Recognition of a Methanosarcina RNA-binding protein by an antibody Fv

An arginine projects from a strand of this RNA-binding protein from Methanosarcina and forms a salt bridge with a heavy-chain aspartate of the starting antibody. Nearby, a target helix offers leucine and valine side chains to the light chain. All structures and effects on binding described here are computed predictions, not measurements.

Target sequence: MPIETYLIKVAETATALQVQGILKAVLGSGGRIEMVAGRTIIASLDSSSAEIVRKTQGVALAGGINFRGRKVPKIVKKVSDEKQAGS

Starting antibody: VH: QVQLVQSGAEVKKPGASVKVSCKASGYTFTRYDMHWVRQAPGQGLEWMGYIIPYSGITSYHQNFKDRVTMTRDTSISTAYMELSRLRSDDTAVYYCARLGPGGGSINTLDIWGQGTTVTVSS VL: DIVMSQSPSSLSASVGDRVTITCKSSQSIYESDLFINLLAWYQQKPGKSPKLLIYWASSLESGVPDRFSGSGSGTDFTLTISSLQPEDFATYYCQQSYSGRTFGQGTKLEIK

Modelled complex:
């Protein structure tokens, strides 16, 4: 149970470097980027890693969500879902 | 220490199958996608596909889709790649490679196995 | 598949030289939602497995010497070695991960 799904909102004012810093914080903590839609990132993290991400420059919000009981809205661009090679 | 240790070299005849193993250690096996890449003698690297060890979901490159099966056994932290109906042009070194934390298109192959030489000859 | 074209296919250089290797993709590999180019560089020595050097076109992997650098955006990318060392003689591959994963054909760097 230490790994839960988190919604991370990137601030409207976040720079490209701050966005990369957020991604490095998630990935450097052993997290997984599940989906991205504009300024919203869905990630799998443990709670200690989520606290580090919440404090990262450019993060407006990072909070846990019950991802297992619900479908993520289809309009979210999947970064981790590599659609087909060679289509 | 994070490492991937692959099974030993194989010699096969055309039409046979080969199953290469890749044992992970030093990290949580189920948190990282496992990719397979091959390299024919004197040639570049060719991506074959991946497996998500947590779920068992796979995705294969179109060139291998009808001949490759990727599996895993989470109880022993081991991934497998099986290639069937072997041809002489399947002669290559086959690598397993871990996709960096979290998986997905934003990550890269950060830890590689030592490679398994598969030779297909009559 | 997105085709990745490297140039040159091979080159010879001396220790201390500045070396530049280019990689061109058949379409843009820039992910605008994340502000990153989905390009990596790998080093492979004879008889060894590949080693990740650079991710997101310009980010240096942990433990990689800072004489390695990457640049470029969209379709045109460059790996630079600022002062070549004896251990840098290898084959270098770029890889895109924007749609599937494709490697460039490789650039062999030999000692002169």
């Amino acid at each position: 149970m230490p790994i839960e799904t988190y919604l991370i909102k990137v601030a409207e004012t976040a720079t490209a470097l701050q966005v990369q810093g957020i991604l490095k914080a998630v990935l450097g903590s052993g997290g997984r980027i599940e989906m991205v839609a504009g300024r919203t990132i869905i990630a799998s993290l443990d709670s200690s890693s989520a606290e580090i991400v919440r404090k990262t420059q450019g993060v407006a919000l990072a909070g846990g969500i019950n991802f297992r009981g619900r479908k993520v809205p289809k309009i979210v661009k999947k970064v981790s879902d590599e659609k087909q090679a060679g289509s | 220490q994070v490492q991937l240790v692959q099974s030993g070299a194989e010699v096969k005849k055309p039409g046979a199958s080969v199953k290469v193993s890749c044992k992970a250690s030093g990290y949580t096996f189920t948190r990282y996608d496992m990719h397979w890449v091959r390299q024919a003698p004197g040639q570049g690297l060719e991506w074959m596909g991946y497996i998500i060890p947590y779920s068992g979901i796979t995705s294969y490159h179109q060139n291998f889709k009808d001949r490759v099966t990727m599996t895993r056994d989470t109880s022993i932290s081991t991934a497998y790649m099986e290639l069937s109906r072997l041809r002489s042009d399947d002669t290559a070194v086959y690598y397993c490679a871990r996709l960096g934390p979290g998986g997905g298109s934003i990550n890269t192959l950060d830890i590689w196995g030592q490679g398994t030489t598969v030779t297909v000859s009559s | 598949d997105i085709v990745m074209s490297q140039s040159p296919s091979s080159l010879s250089a001396s220790v201390g030289d500045r070396v530049t290797i280019t990689c061109k993709s058949s379409q843009s590999i820039y992910e605008s939602d994340l502000f990153i180019n989905l390009l990596a560089w790998y080093q492979q020595k004879p008889g060894k497995s590949p080693k990740l050097l650079i991710y997101w076109a310009s980010s240096l992997e942990s433990g990689v010497p800072d004489r390695f650098s990457g640049s470029g955006s969209g379709t045109d990318f460059t790996l630079t070695i600022s002062s070549l060392q004896p251990e840098d003689f290898a084959t270098y591959y770029c890889q895109q991960s924007y749609s599937g994963r494709t490697f460039g054909q490789g650039t062999k760097l030999e000692i002169k």

Antibody residues carry the prefix H: (heavy) or L: (light), and target residues carry none. Numbering is sequential along each chain. Each design is compared with the parent sequence, the best found up to that point.

Design 1. Serine in place of both H:Asn107 and H:Thr108, with tyrosine in place of L:Phe35, comes out ahead in the prediction. The tyrosine preserves the ring's contact with Ala16 and Val19, while H:107 gives up Leu27 and H:108 remains without a steady partner. Elsewhere, H:Gly102 exchanges a hydrogen bond to Arg32 for one to the Ile33 backbone, and the light chain gains packing against Val36 and Leu23. No substitution can be credited alone, and all three are carried forward.

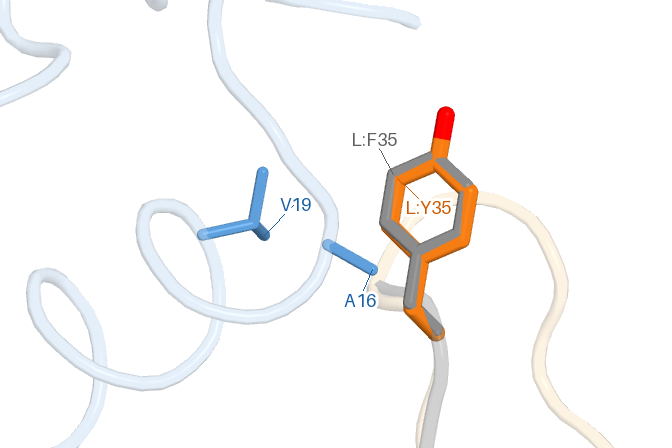
Tyrosine in place of L:Phe35 beside Ala16 and Val19, with the old side chain gray, the new one orange and target residues blue. The close-ups each come from a single predicted structure, whose polar contacts are dashed; the text follows the consensus of the predictions, so the two can differ.

Design 2. Serine in place of H:Gly102 is computed to be unfavorable and is dropped. The glycine bonds backbone to backbone with Gly31 and Ile33, an approach that may leave little room for a side chain. The variant cannot be placed reliably on the target.

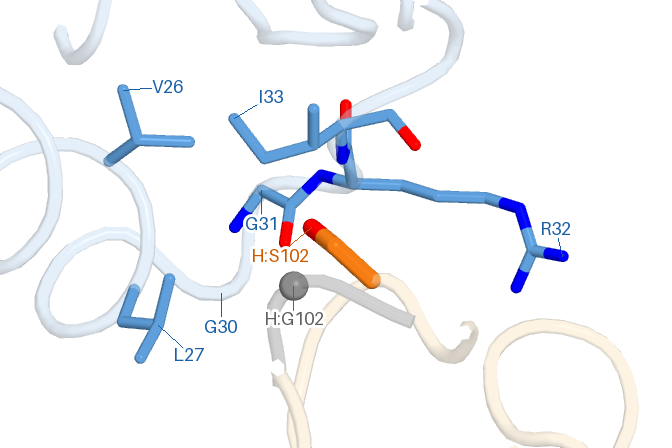
Serine in place of H:Gly102, laid onto the parent pose near Leu27, Gly31 and Ile33.

Design 3. Glutamate in place of H:Asp33, valine in place of L:Asp33 and leucine in place of L:Tyr35 are strongly disfavored by the calculation. In the parent sequence, which stands, these positions respectively pair with Arg32, hydrogen-bond to the Gly38 backbone and cover Ala16 and Val19. No dependable pose emerges, and any of the three could be responsible.

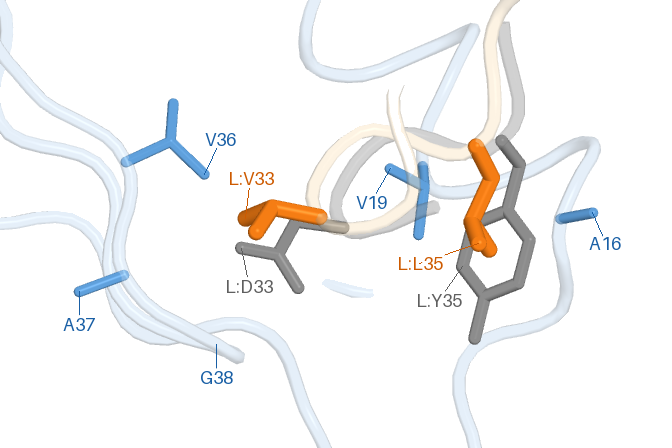
Leucine at L:35 and valine at L:33, laid onto the parent pose near Ala16, Val19, Val36 and Gly38.

Design 4. Histidine in place of H:Tyr32, with aspartate in place of L:Ser59, is predicted to strengthen binding. Where serine only grazes Lys24, aspartate forms a salt bridge; the histidine, like the tyrosine, stays peripheral. Charge pairing is the likelier explanation, though it is not tested alone. Both substitutions enter the parent sequence.

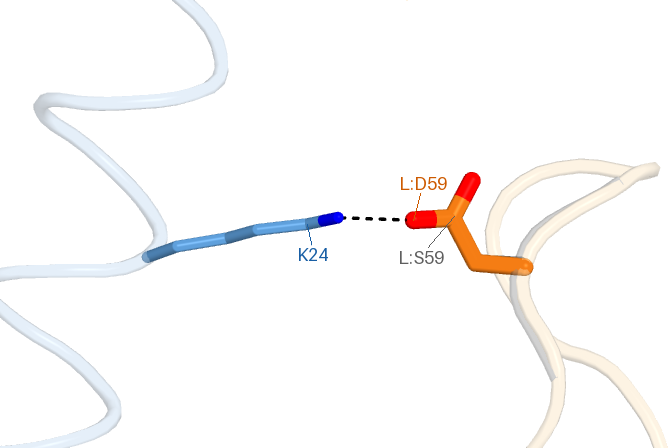
Aspartate in place of L:Ser59 beside Lys24, with the old binder laid onto the new pose.

Design 5. Leucine in place of L:Tyr98 leaves the prediction essentially unchanged and is not adopted. Lys83 loses both its contact with the ring and its salt bridge to L:Glu31, suggesting that this loop lysine contributes little.

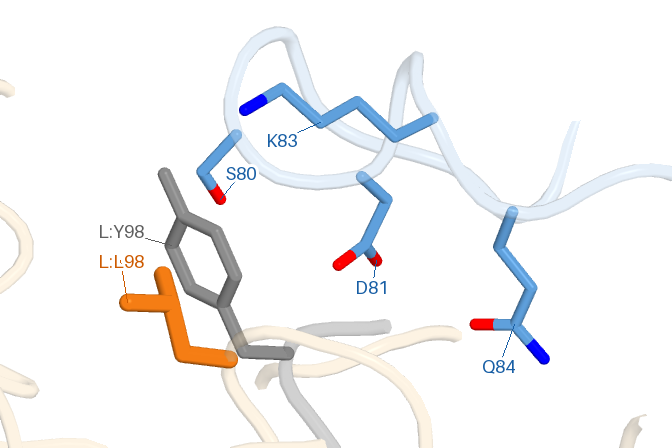
Leucine in place of L:Tyr98 near Asp81 and Lys83.

Design 6. Aspartate in place of L:Glu31, with phenylalanine in place of L:Tyr35, is computed to be about neutral, so the parent sequence stays. The shorter acid keeps Lys83 but releases Lys77. Phenylalanine reproduces the tyrosine's contacts, so the hydroxyl appears dispensable.

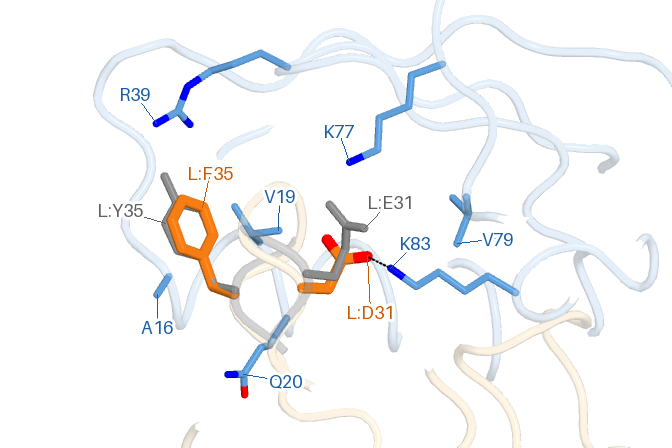
Phenylalanine at L:35 and aspartate at L:31, with Ala16, Val19, Lys77 and Lys83.

Design 7. Threonine in place of H:Ser59 and aspartate in place of L:Tyr55 come out far behind in the prediction and are discarded. The serine hydrogen-bonds to Glu82, and the framework tyrosine just brushes Lys24. The variant has no trustworthy pose, so the cause is unresolved, but adding an acid near a lysine evidently guarantees no gain.

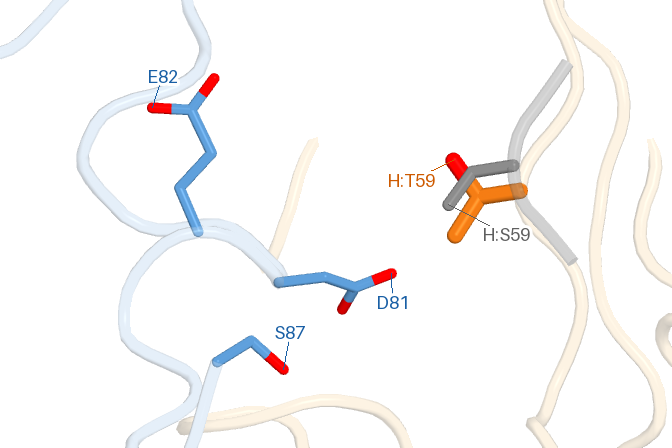
Threonine in place of H:Ser59 near Asp81 and Glu82.

Design 8. Aspartate in place of H:Gly102, leucine in place of L:Gln27 and histidine in place of L:Ser99 give a design inferior by the score, and none is kept. The aspartate leans against Arg32 and retains the backbone bond to Ile33 but loses that to Gly31, while packing around Leu27 rearranges. The light-chain positions make little or no contact, so suspicion falls on H:102.

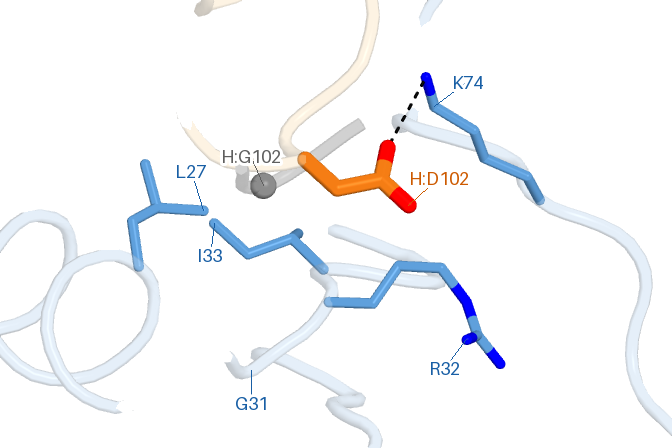
Aspartate in place of H:Gly102 beside Gly31, Arg32 and Ile33.

Design 9. Aspartate in place of L:Glu31, now alone, is roughly level in the prediction and is not retained. Glutamate pairs with Lys77 and Lys83, whereas aspartate holds neither steadily. These salt bridges may do little more than repay the cost of taking the charges out of water.

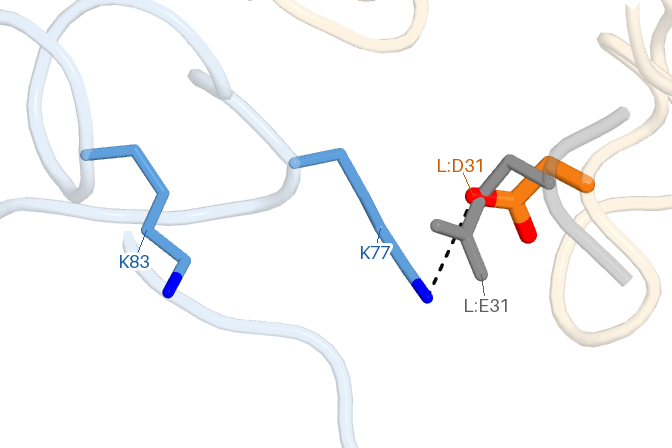
Aspartate in place of L:Glu31, with Lys77 and Lys83.

Design 10. Tyrosine in place of H:Arg31 is predicted to weaken binding. The ring keeps contact with Ile3, but the hydrogen bonds to Gly30 and Arg32 disappear. Bulk alone seems a poor substitute for a flexible, charged hydrogen-bond donor, and arginine stays.

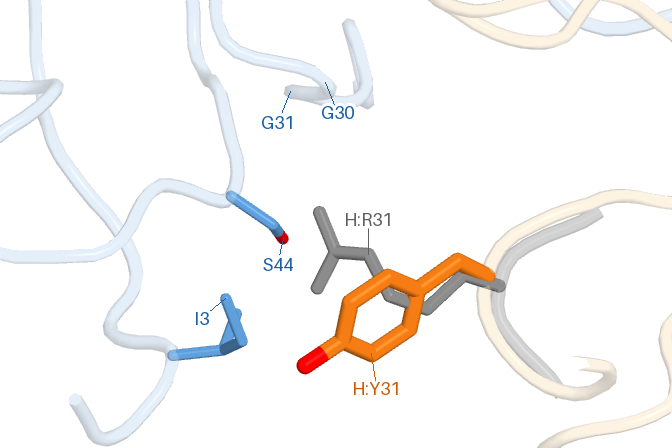
Tyrosine in place of H:Arg31 near Ile3 and Gly30.

Design 11. Lysine in place of L:Leu34, with threonine in place of L:Ser99, is computed to be highly unfavorable and is set aside. The leucine nestles against Leu23 and Val36, while the serine is marginal. A charge on this hydrophobic patch is the probable cause, although there is no reliable pose to confirm it.

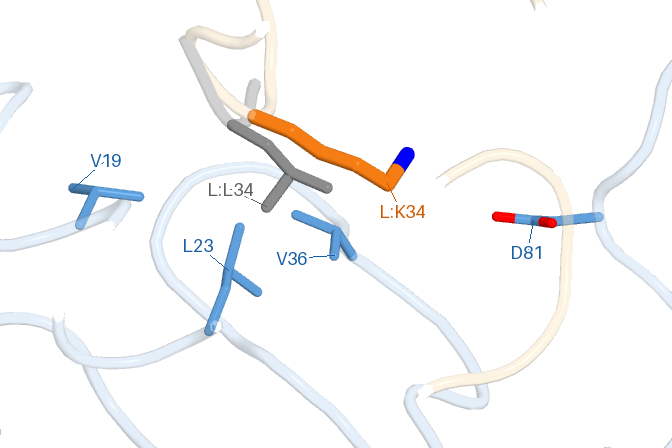
Lysine in place of L:Leu34 near Val19, Leu23 and Val36.

Design 12. Valine in place of H:Gly102 is far inferior by the score. The pose shifts, and nonpolar contact with Gly30 and Gly31 replaces the backbone bonds to Gly31 and Ile33. H:Arg31 also loses its bond to Gly30. Together with serine and aspartate, this suggests a need for glycine's small size or backbone freedom, and glycine remains.

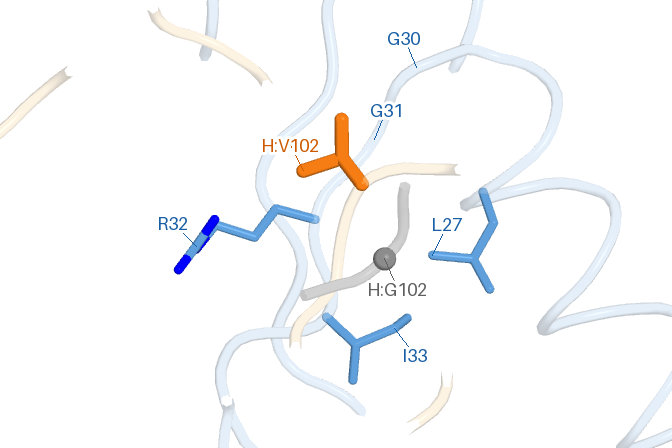
Valine in place of H:Gly102 beside Gly30, Gly31 and Ile33.

Design 13. Glycine in place of H:Ser105 is favored by the calculation and joins the parent sequence. Serine only skims Val79, Ser80 and Asp81, whereas the glycine backbone hydrogen-bonds to Ser80. The antibody shifts: H:Arg31 trades its Gly30 bond for a salt bridge with Asp46, H:Tyr50 bonds to Glu82, and H:Ile52 meets Arg32. H:Gly102 surrenders its bonds to Gly31 and Ile33. Added flexibility plausibly lets the loop settle differently.

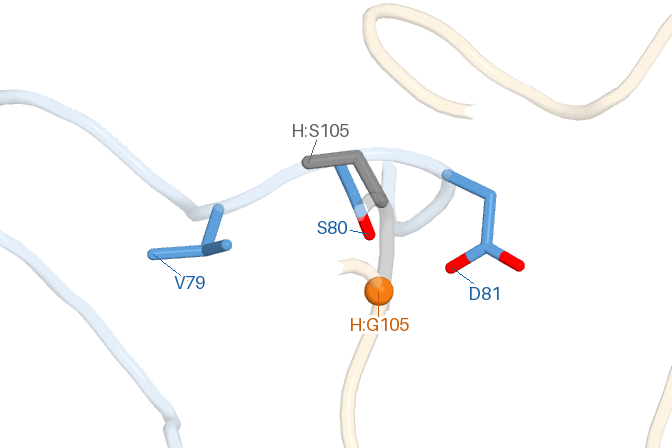
Glycine in place of H:Ser105 beside Val79, Ser80 and Asp81.

Design 14. Methionine in place of H:Tyr50, leucine in place of H:Gly103 and phenylalanine in place of L:Tyr35 are predicted to weaken binding greatly, and are not kept. The variant's placement is uncertain. In the parent sequence, H:Tyr50 engages Asp81 and Glu82, and H:Gly103 pairs with the Gly31 backbone. Since phenylalanine is tolerated in design 6, the heavy-chain substitutions are the likelier causes.

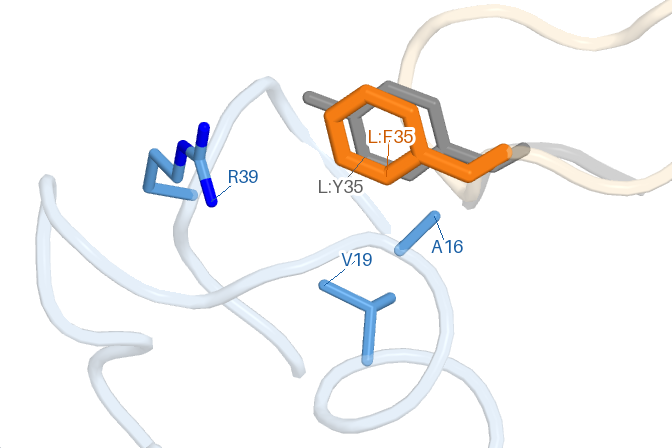
Phenylalanine in place of L:Tyr35 near Ala16, Val19 and Arg39.

Design 15. Arginine in place of H:Gly105, with alanine in place of L:Ser99, falls far behind in the prediction and is dropped. Alanine rests against Lys83, while arginine reaches Val79 but brings its positive charge close to Lys77. The pose shifts, restoring the earlier H:Gly102 bonds at the expense of the links to Asp46 and Glu82. Repulsion and lost flexibility may both contribute.

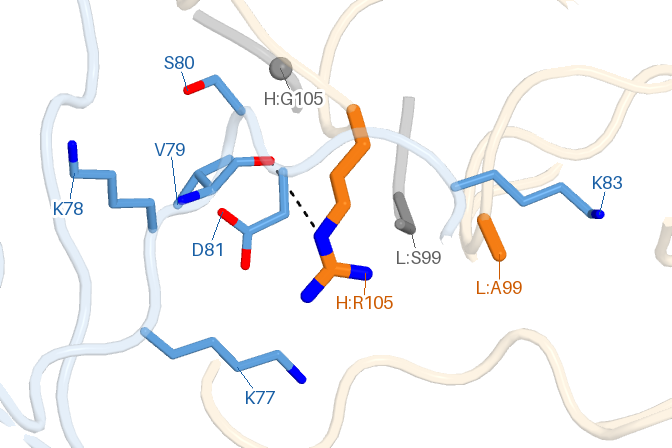
Arginine at H:105 and alanine at L:99, with Lys77, Val79 and Lys83.

The best sequence overall is design 13, which comes out far ahead of the start in the prediction, with an interface modelled at moderate confidence. It carries H:His32, H:Gly105, H:Ser107, H:Ser108, L:Tyr35 and L:Asp59.

Final antibody: VH: QVQLVQSGAEVKKPGASVKVSCKASGYTFTRHDMHWVRQAPGQGLEWMGYIIPYSGITSYHQNFKDRVTMTRDTSISTAYMELSRLRSDDTAVYYCARLGPGGGGISSLDIWGQGTTVTVSS VL: DIVMSQSPSSLSASVGDRVTITCKSSQSIYESDLYINLLAWYQQKPGKSPKLLIYWASDLESGVPDRFSGSGSGTDFTLTISSLQPEDFATYYCQQSYSGRTFGQGTKLEIK

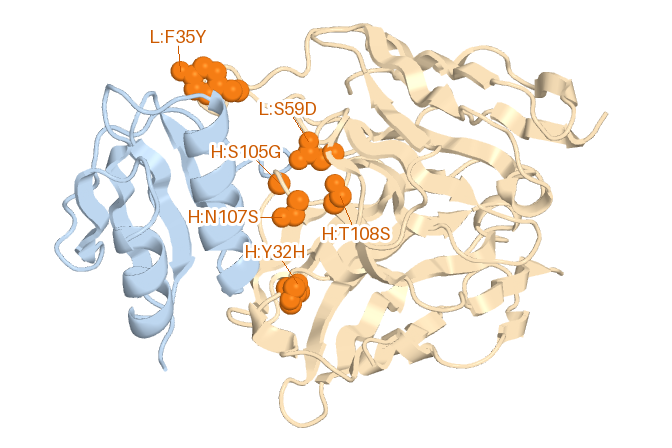
The final complex, with the target pale blue, the binder pale orange and side chains that differ from the start as orange spheres.

The predictions favor a glycine-rich third heavy-chain loop that binds through its backbone, with H:Gly102 at Leu27, H:Gly103 at Gly31 and H:Gly105 at Ser80. Beside it, the favored designs keep hydrophobic cover: H:Ile106 and L:Leu34 around Leu23, L:Trp56 along the helix, and either tyrosine or phenylalanine at L:35 over Ala16 and Val19.

Around this core, the predictions favor complementary polar groups: arginine at H:31 for Asp46, aspartates at H:33 and L:59 for Arg32 and Lys24, and tyrosine at H:50 for Glu82, although only the arginine is tested alone. Contacts with Lys83 seem to matter little. The clearest thing to avoid is a side chain at H:102. Combined substitutions also argue against bulk at H:103 and positive charge at L:34 or H:105.